User: The target is a type II toxin-antitoxin system HicB family antitoxin from Erythrobacteraceae, and the binder is an 86-residue minibinder.
Target sequence: MPQQFYPAILYPSDQDGLFGVVVPGINVNVSASSEEAALQMAAAVLQDVIDDLASDDAGIPQPLKRADIEPNGGTIVLLPATMPGQSKRINITMDEDLIRRIDTVASNRSAFLASAARAQLAARG
Starting binder sequence: GKKRIRIRLRGLGIQPKGTVYFYYSHKGISFFAAVVDLDYEKRTAKVVLRFPSGYIAEVEAEIVKLDEKGNIILEMEADVPEEDLN

Here is the predicted structure of the unmutated complex.
């Protein structure tokens, strides 16, 4: 599975002590109490978005070129993302109320679940 | 029990279409948010929040600030289990 790197903007802490990371072009925004936490969660969220887009056949936006990025006082960093591989059908059992909540916000149940699983794996390091 | 909290999210460079994904962690409160159904004319959005306990809340948010570069501020309220507030 190929890996790509997405430029992101890491902002210095704001007046509330929050560090921000934004992945331009993909709608990923992270706020956390340290730079490390913000970067770790930005990479995890980015992966979730890519997995969701791949499952919906919506097309995965390519990383922006550095020349197209306005850092606006932030530092450009690179976040790794793994491009989705071949899908395999599996059967699972899940609480019915949780399924309904997922279906409320996601057009593709499988994509939502794959993204959640990847985020949990990333959090466990 | 649950406690009602006010949440303010700052989004920078938001694309006009698609789900907006947030992660917030500050002062003992953390959550993921998926912002769906952004309605720029009504200045509203539907937001699904997921907290560390696994609790999920679906709320309506107000777009209280928006500029031409896609920078937005969302405000919303949610009833959150006390275990997710510390």
């Amino acid at each position: 599975m190929p890996q790509q790197f997405y430029p992101a903007i890491l902002y210095p802490s704001d007046q509330d002590g929050l560090f921000g990371v934004v992945v331009p072009g993909i709608n990923v925004n992270v706020s956390a109490s340290s730079e490390e936490a913000a970067l770790q969660m930005a990479a995890a969220v980015l992966q979730d978005v890519i997995d969701d887009l791949a499952s919906d056949d919506a097309g995965i936006p390519q990383p922006l070129k550095r020349a197209d990025i306005e850092p606006n006082g932030g530092t450009i960093v690179l976040l790794p993302a793994t491009m989705p591989g071949q899908s395999k059908r599996i059967n699972i059992t899940m609480d019915e109320d949780l399924i309904r909540r997922i279906d409320t916000v996601a057009s593709n149940r499988s994509a939502f679940l794959a993204s959640a699983a990847r985020a949990q794996l990333a959090a466990r390091g | 029990g649950k406690k009602r909290i006010r949440i303010r999210l700052r989004g920078l460079g938001i694309q006009p279409k698609g789900t907006v994904y947030f992660y917030y962690s500050h002062k003992g409160i953390s959550f993921f948010a998926a912002v769906v159904d952004l309605d720029y004319e009504k200045r509203t959005a539907k937001v699904v929040l997921r907290f560390p306990s696994g609790y999920i809340a679906e709320v309506e948010a107000e777009i209280v600030k928006l500029d031409e570069k896609g920078n937005i501020i969302l405000e919303m309220e949610a009833d959150v289990p006390e275990e997710d507030l510390n």
Both the structures and the verdicts here are computed, not measured, so "better" means only that a design is predicted to bind better. The starting design is the first reference. What happens with Y23→N + H26→N, two replacements on the binder's second strand?

Model: The double mutant is predicted to weaken binding, so the reference stays. Binder Y23 pairs through its backbone with target N29 and S31, and its ring lies against V30 and M41. H26 hydrogen-bonds to S33 and the backbone of D16, and touches L18. The mutant's complex is not modelled confidently enough to read new contacts. Small, polar asparagine probably covers V30 and M41 poorly, but the two replacements came together, so neither can be blamed alone.

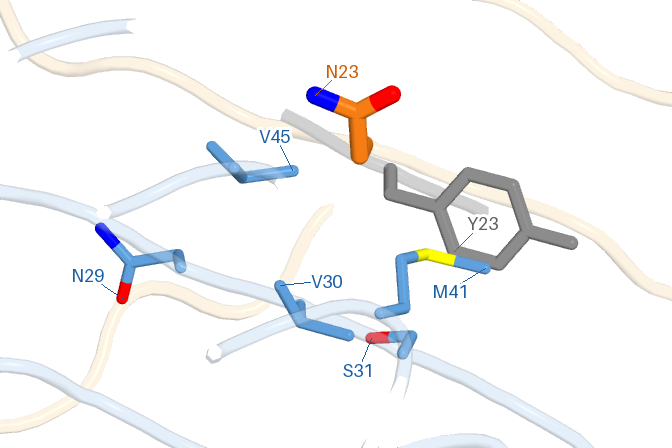
Binder Y23→N, with the old side chain in gray, the new one in orange and target residues N29, V30, S31, M41 and V45 in blue. In every panel, a dashed line is a polar contact in that particular model; the text goes by what most predictions agree on, which may be fewer bonds.

User: Now Y21→F, on the same strand. Does losing one hydroxyl matter?

Model: It is predicted to be harmless: the mutant ranks level with the reference, which is kept. Y21 pairs through its backbone with target N27 and N29 and rests its ring on V49. F21 does all of this too, which suggests that the hydroxyl adds little here.

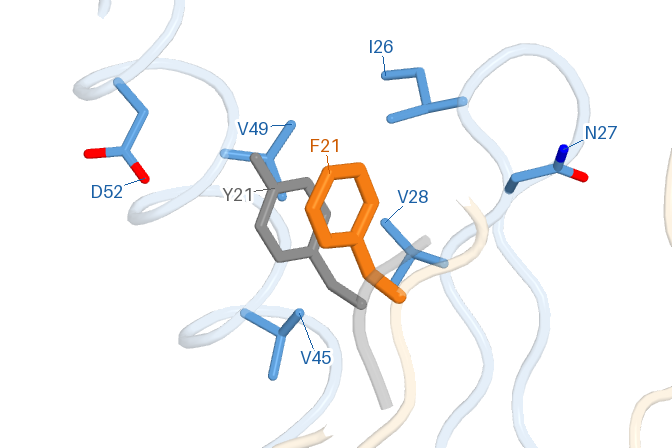
Binder Y21→F beside target residues I26, N27, V28, V45, V49 and D52.

User: And H26→F, which swaps a polar ring for a greasy one?

Model: No real change is expected, and the reference stays. H26 gives up its hydrogen bonds to S33 and the backbone of D16, and neighbouring S25 loses a backbone hydrogen bond to S33. In return, F26 lies against G17, L18 and S33. The larger nonpolar contact may offset the lost polar ones.

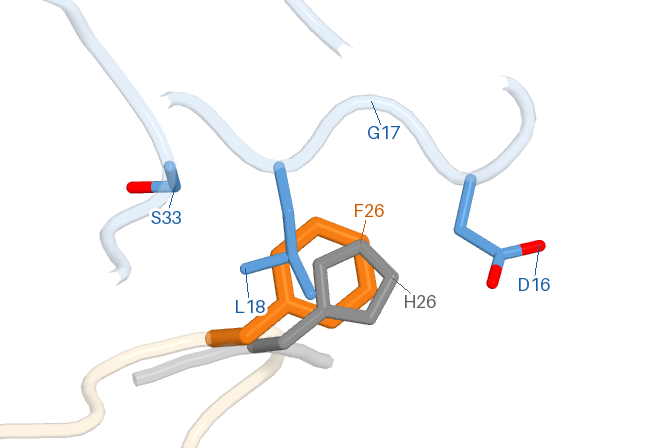
Binder H26→F beside target residues D16, G17, L18 and S33.

User: Next to it is S25. What does S25→V do?

Model: This replacement is predicted to be harmful, so it is dropped. S25 pairs through its backbone with target S31 and S33. With V25, the model no longer places the complex confidently, so its contacts can't be compared. One plausible reason is that valine puts a nonpolar side chain beside two polar serines.

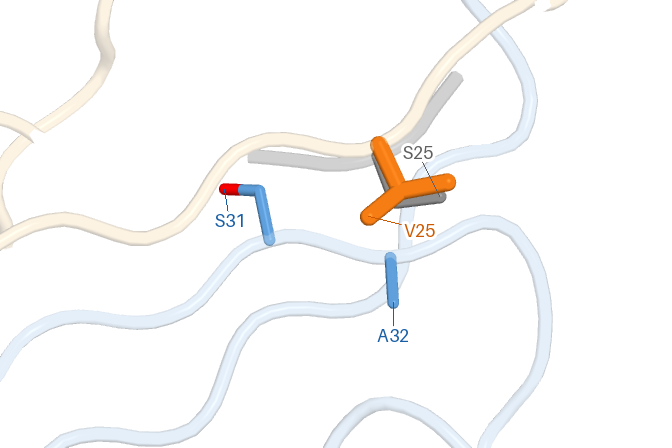
Binder S25→V beside target residues S31 and A32.

User: What about I56→L, on strand 5?

Model: It makes no difference by the score, and the reference is unchanged. Neither I56 nor L56 keeps a steady contact with the target, and the two side chains are alike in size and polarity, so a neutral result is unsurprising.

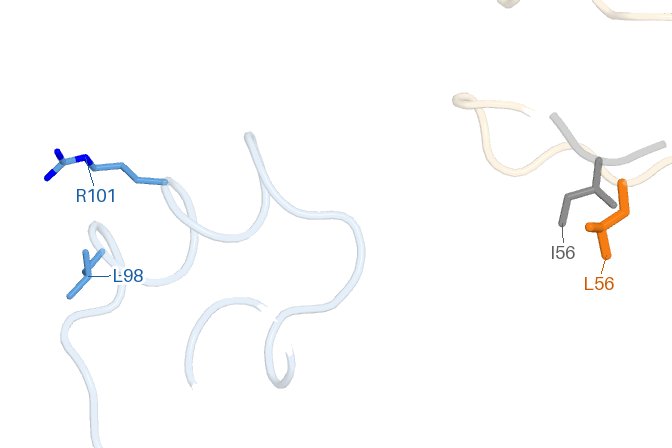
Binder I56→L, with target residues L98 and R101.

User: Back to position 23, this time with a long, charged side chain: Y23→K?

Model: The mutant is inferior by the score, and Y23 stays. The tyrosine ring covers target V30 and M41, while the model with K23 is too uncertain to show what replaces that contact. A positive charge is probably a poor match for those two nonpolar side chains.

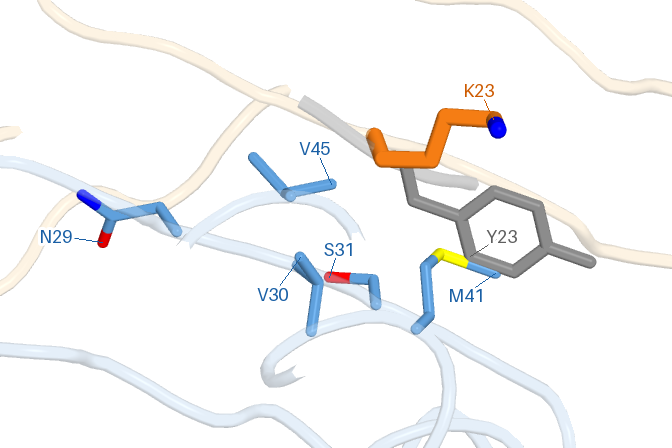
Binder Y23→K beside target residues N29, V30, S31, M41 and V45.

User: Position 25 again, now with an acid: S25→E?

Model: This one is predicted to strengthen binding, and it becomes the reference. The backbone pairing with S31 and S33 survives. E25 also lies against A32, and its side chain hydrogen-bonds to S33, both to the side chain and to the backbone. H26 loses its own hydrogen bond to S33. The likely gain is a polar side chain long enough to reach that serine.

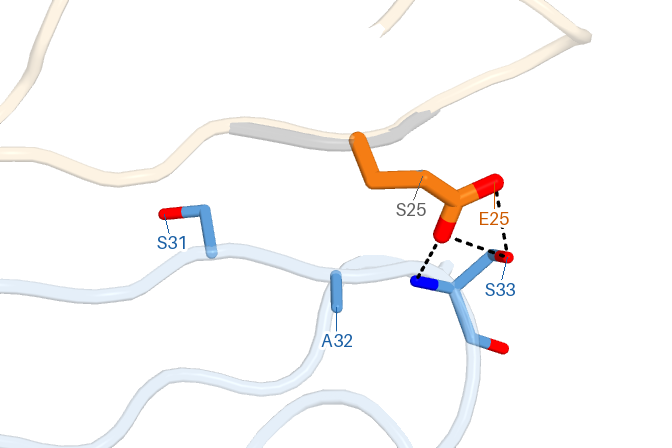
Binder S25→E beside target residues S31, A32 and S33.

User: With E25 in place, what does G18→E do in the loop before strand 2?

Model: It is expected to hurt, so G18 is retained. Residue 18 only grazes target N27, whether it is glycine or glutamate. Nearby, K17 loses a backbone hydrogen bond to N27 while T19 gains one. That looks like an even trade, so the contacts don't explain the drop.

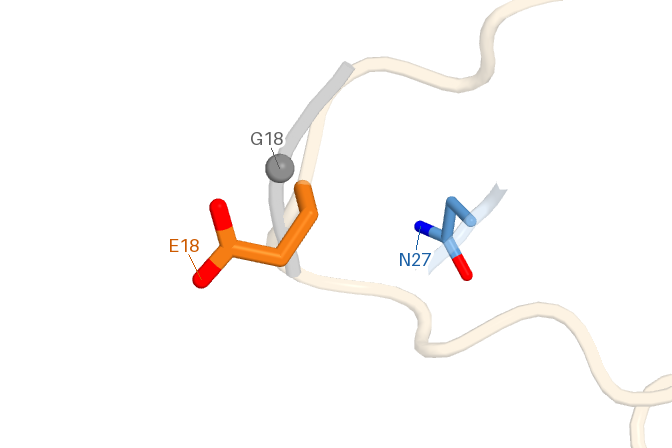
Binder G18→E beside target residue N27.

User: Now a pair: K3→L on strand 1 + Y24→K on strand 2?

Model: The double mutant is far superior by the score and becomes the reference. Residue 3 has no steady target contact before or after. Y24 lies on L18, whereas K24 makes only slight contact with L18 and S31. The larger change is a shift of the whole binder: R8 forms a salt bridge with D14, L9 reaches N29 and R10 reaches Y11, while L12 lets go of Y11 and N29, and Q15 of G25. The new contacts of strand 1 may account for the gain, but the contribution of each replacement can't be separated.

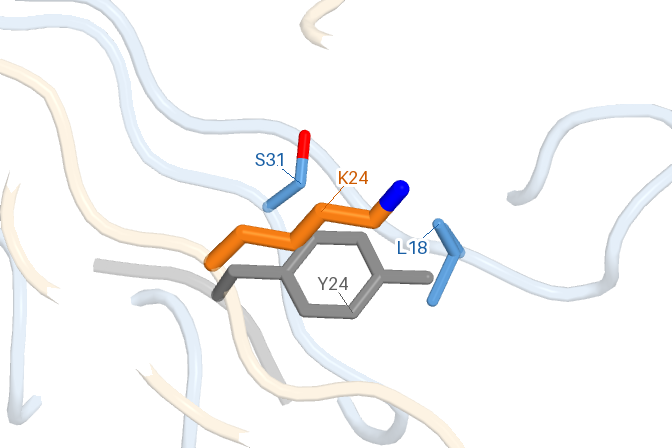
Binder Y24→K beside target residues L18 and S31.

User: From that new position, F22→Y adds a hydroxyl in strand 2. Does it help?

Model: Yes, it is predicted to be helpful, and Y22 is carried forward. Both rings lie against target N29, and no other contact is seen to change. The added hydroxyl may suit these polar surroundings, but the contacts don't show how.

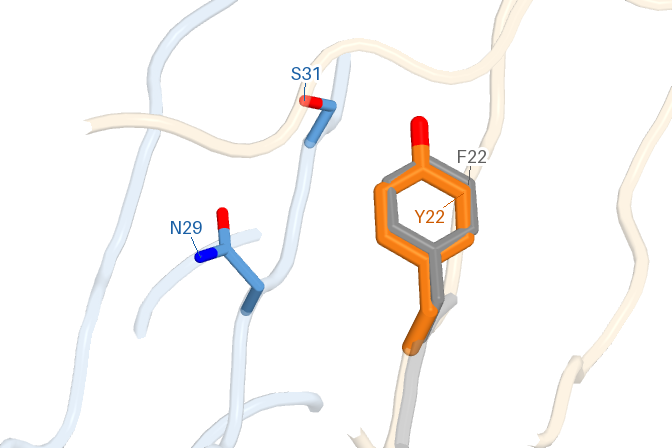
Binder F22→Y beside target residues N29 and S31.

User: What about V20→T, at the start of that strand?

Model: This mutant is predicted to bind less well, so V20 stays. Valine and threonine both touch target N27. The losses are nearby: R10 no longer hydrogen-bonds to the backbone of L18, nor G11, through its own backbone, to Y11. The weaker result fits those losses, though why this replacement disturbs them is unclear.

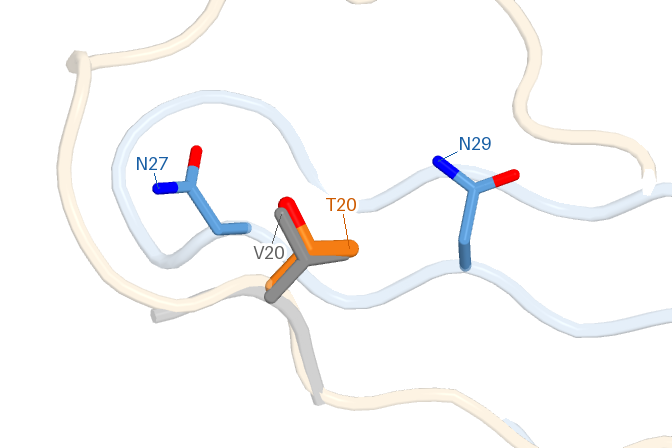
Binder V20→T beside target residues N27 and N29.

User: And L12→M, in the loop after strand 1?

Model: The replacement is predicted to improve binding, and M12 joins the reference. L12 touches target V22, P24 and N27. M12 keeps all three and adds V28 and N29, perhaps because its longer, flexible side chain covers more of the surface.

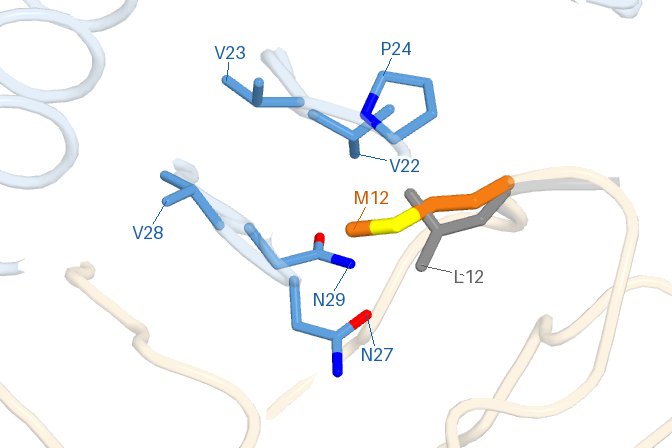
Binder L12→M beside target residues V22, V23, P24, N27, V28 and N29.

User: E25→D keeps the charge but shortens the side chain. Is that tolerated?

Model: No, it is predicted to be very harmful, and E25 stays. D25 keeps the backbone pairing with S31 but loses A32 and both side-chain hydrogen bonds to S33. M12 also loses V28. Aspartate is probably too short to do glutamate's job.

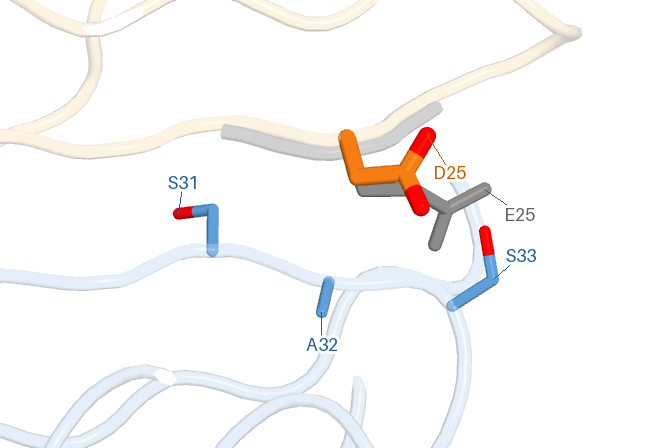
Binder E25→D beside target residues S31, A32 and S33.

User: What if two charges are reversed at once, R8→E + E25→R?

Model: The double mutant is expected to hurt, so both original residues remain. R8 forms a salt bridge with target D14, whereas E8 sits near D14 and D16, where like charges should repel. R25 keeps only the backbone pairing with S31, losing A32 and S33. Either change could contribute, and the pair doesn't show which matters more.

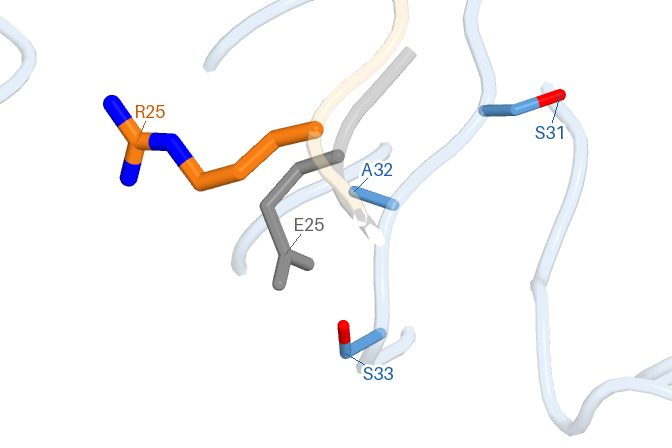
Binder E25→R beside target residues S31, A32 and S33.

User: And L9→E + E25→D?

Model: This pair is strongly inferior by the score and is set aside. L9 lies against target N29, and E25 holds A32 and S33. The mutant's placement is too uncertain to read its contacts. E25→D is heavily penalized on its own, so the share due to L9→E remains unknown.

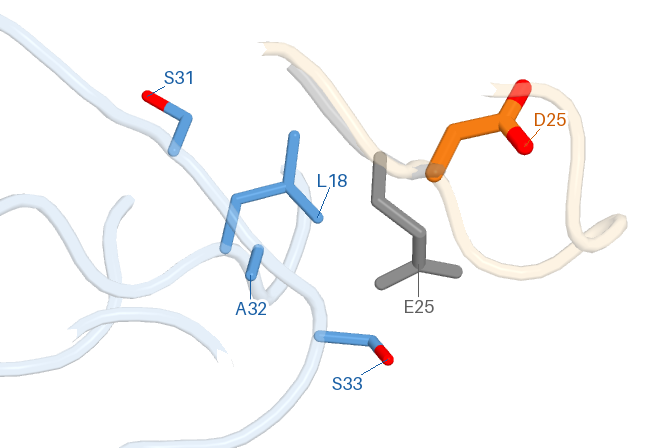
Binder E25→D beside target residues L18, S31, A32 and S33.

User: H26→F was tried earlier. What about H26→V against the present reference?

Model: It is predicted to weaken binding, so H26 stays. V26 still touches L18 but loses the hydrogen bond to the backbone of D16. E25 gains backbone pairing with S33, which evidently doesn't make up for it. Valine is smaller than phenylalanine and may cover too little to compensate, though the two were tested in different references.

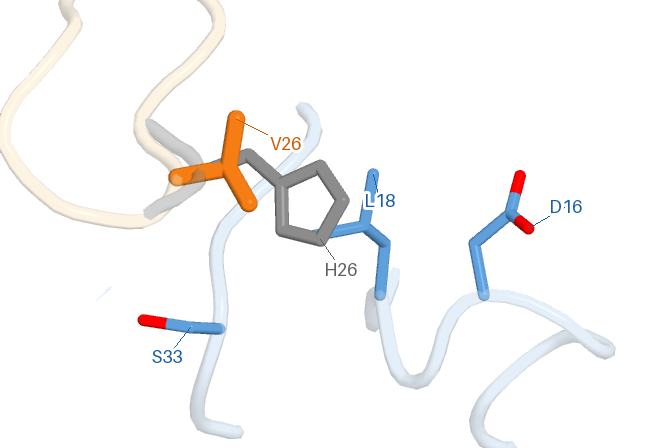
Binder H26→V beside target residues D16, L18 and S33.

User: And L9→F, a bigger nonpolar side chain on strand 1?

Model: A large loss is predicted, and L9 is kept. F9 still lies against target N29, and Y22 gains a hydrogen bond to S31, but M12 loses V28 and N29. The bulkier ring may crowd M12 out of its place.

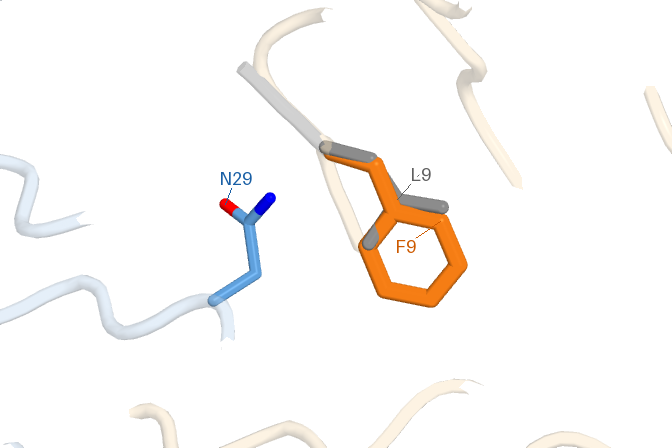
Binder L9→F beside target residue N29.

User: Which design is the best overall?

Model: It is the reference that still stands, carrying K3→L, L12→M, F22→Y, Y24→K and S25→E. It is predicted to be far better than the starting design.
Final binder sequence: GKLRIRIRLRGMGIQPKGTVYYYKEHKGISFFAAVVDLDYEKRTAKVVLRFPSGYIAEVEAEIVKLDEKGNIILEMEADVPEEDLN

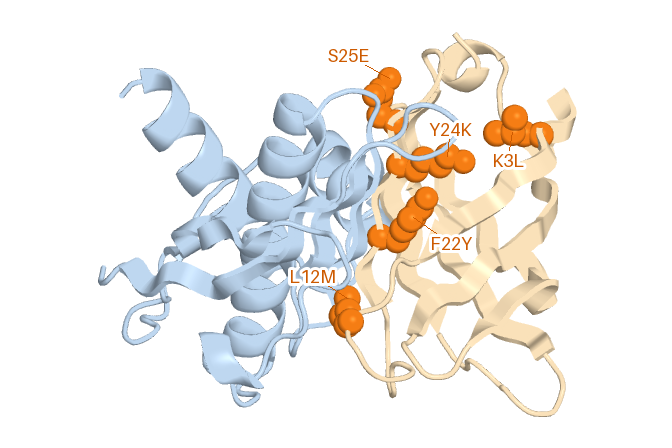
The whole final complex, with the target in pale blue, the binder in pale orange and the side chains that differ from the start as orange spheres.

User: So what does this target want from a binder?

Model: The predictions favor a strand that pairs with the target's N27–S33 stretch, as binder residues 21, 23 and 25 do through their backbones.

Along that strand, position 23 favors an aromatic side chain over V30 and M41; lysine fails there, as does asparagine when paired with H26→N. Position 21 accepts tyrosine or phenylalanine against V49. Position 22 favors tyrosine over phenylalanine, for reasons the contacts don't reveal, and position 20 favors valine over threonine. Position 25 wants glutamate, long enough to reach S33: serine is weaker, while valine and the shorter aspartate are harmful. Arginine there was tested only alongside R8→E. Position 26 suits histidine; phenylalanine was neutral in an earlier reference, but valine is weaker.

Beside the strand, position 12 favors a long, flexible nonpolar side chain across V22, P24, N27, V28 and N29. Position 9 favors leucine over bulkier phenylalanine. A positive charge at position 8 suits D14, and an acid there is best avoided, though that was tested only in a pair. R10, never replaced, touches Y11 and G20 and makes polar contacts with D14, L18, N29 and S31, so it seems worth keeping. G18 is also better left alone.

The large gain from K3→L + Y24→K belongs to the pair until each is tested separately.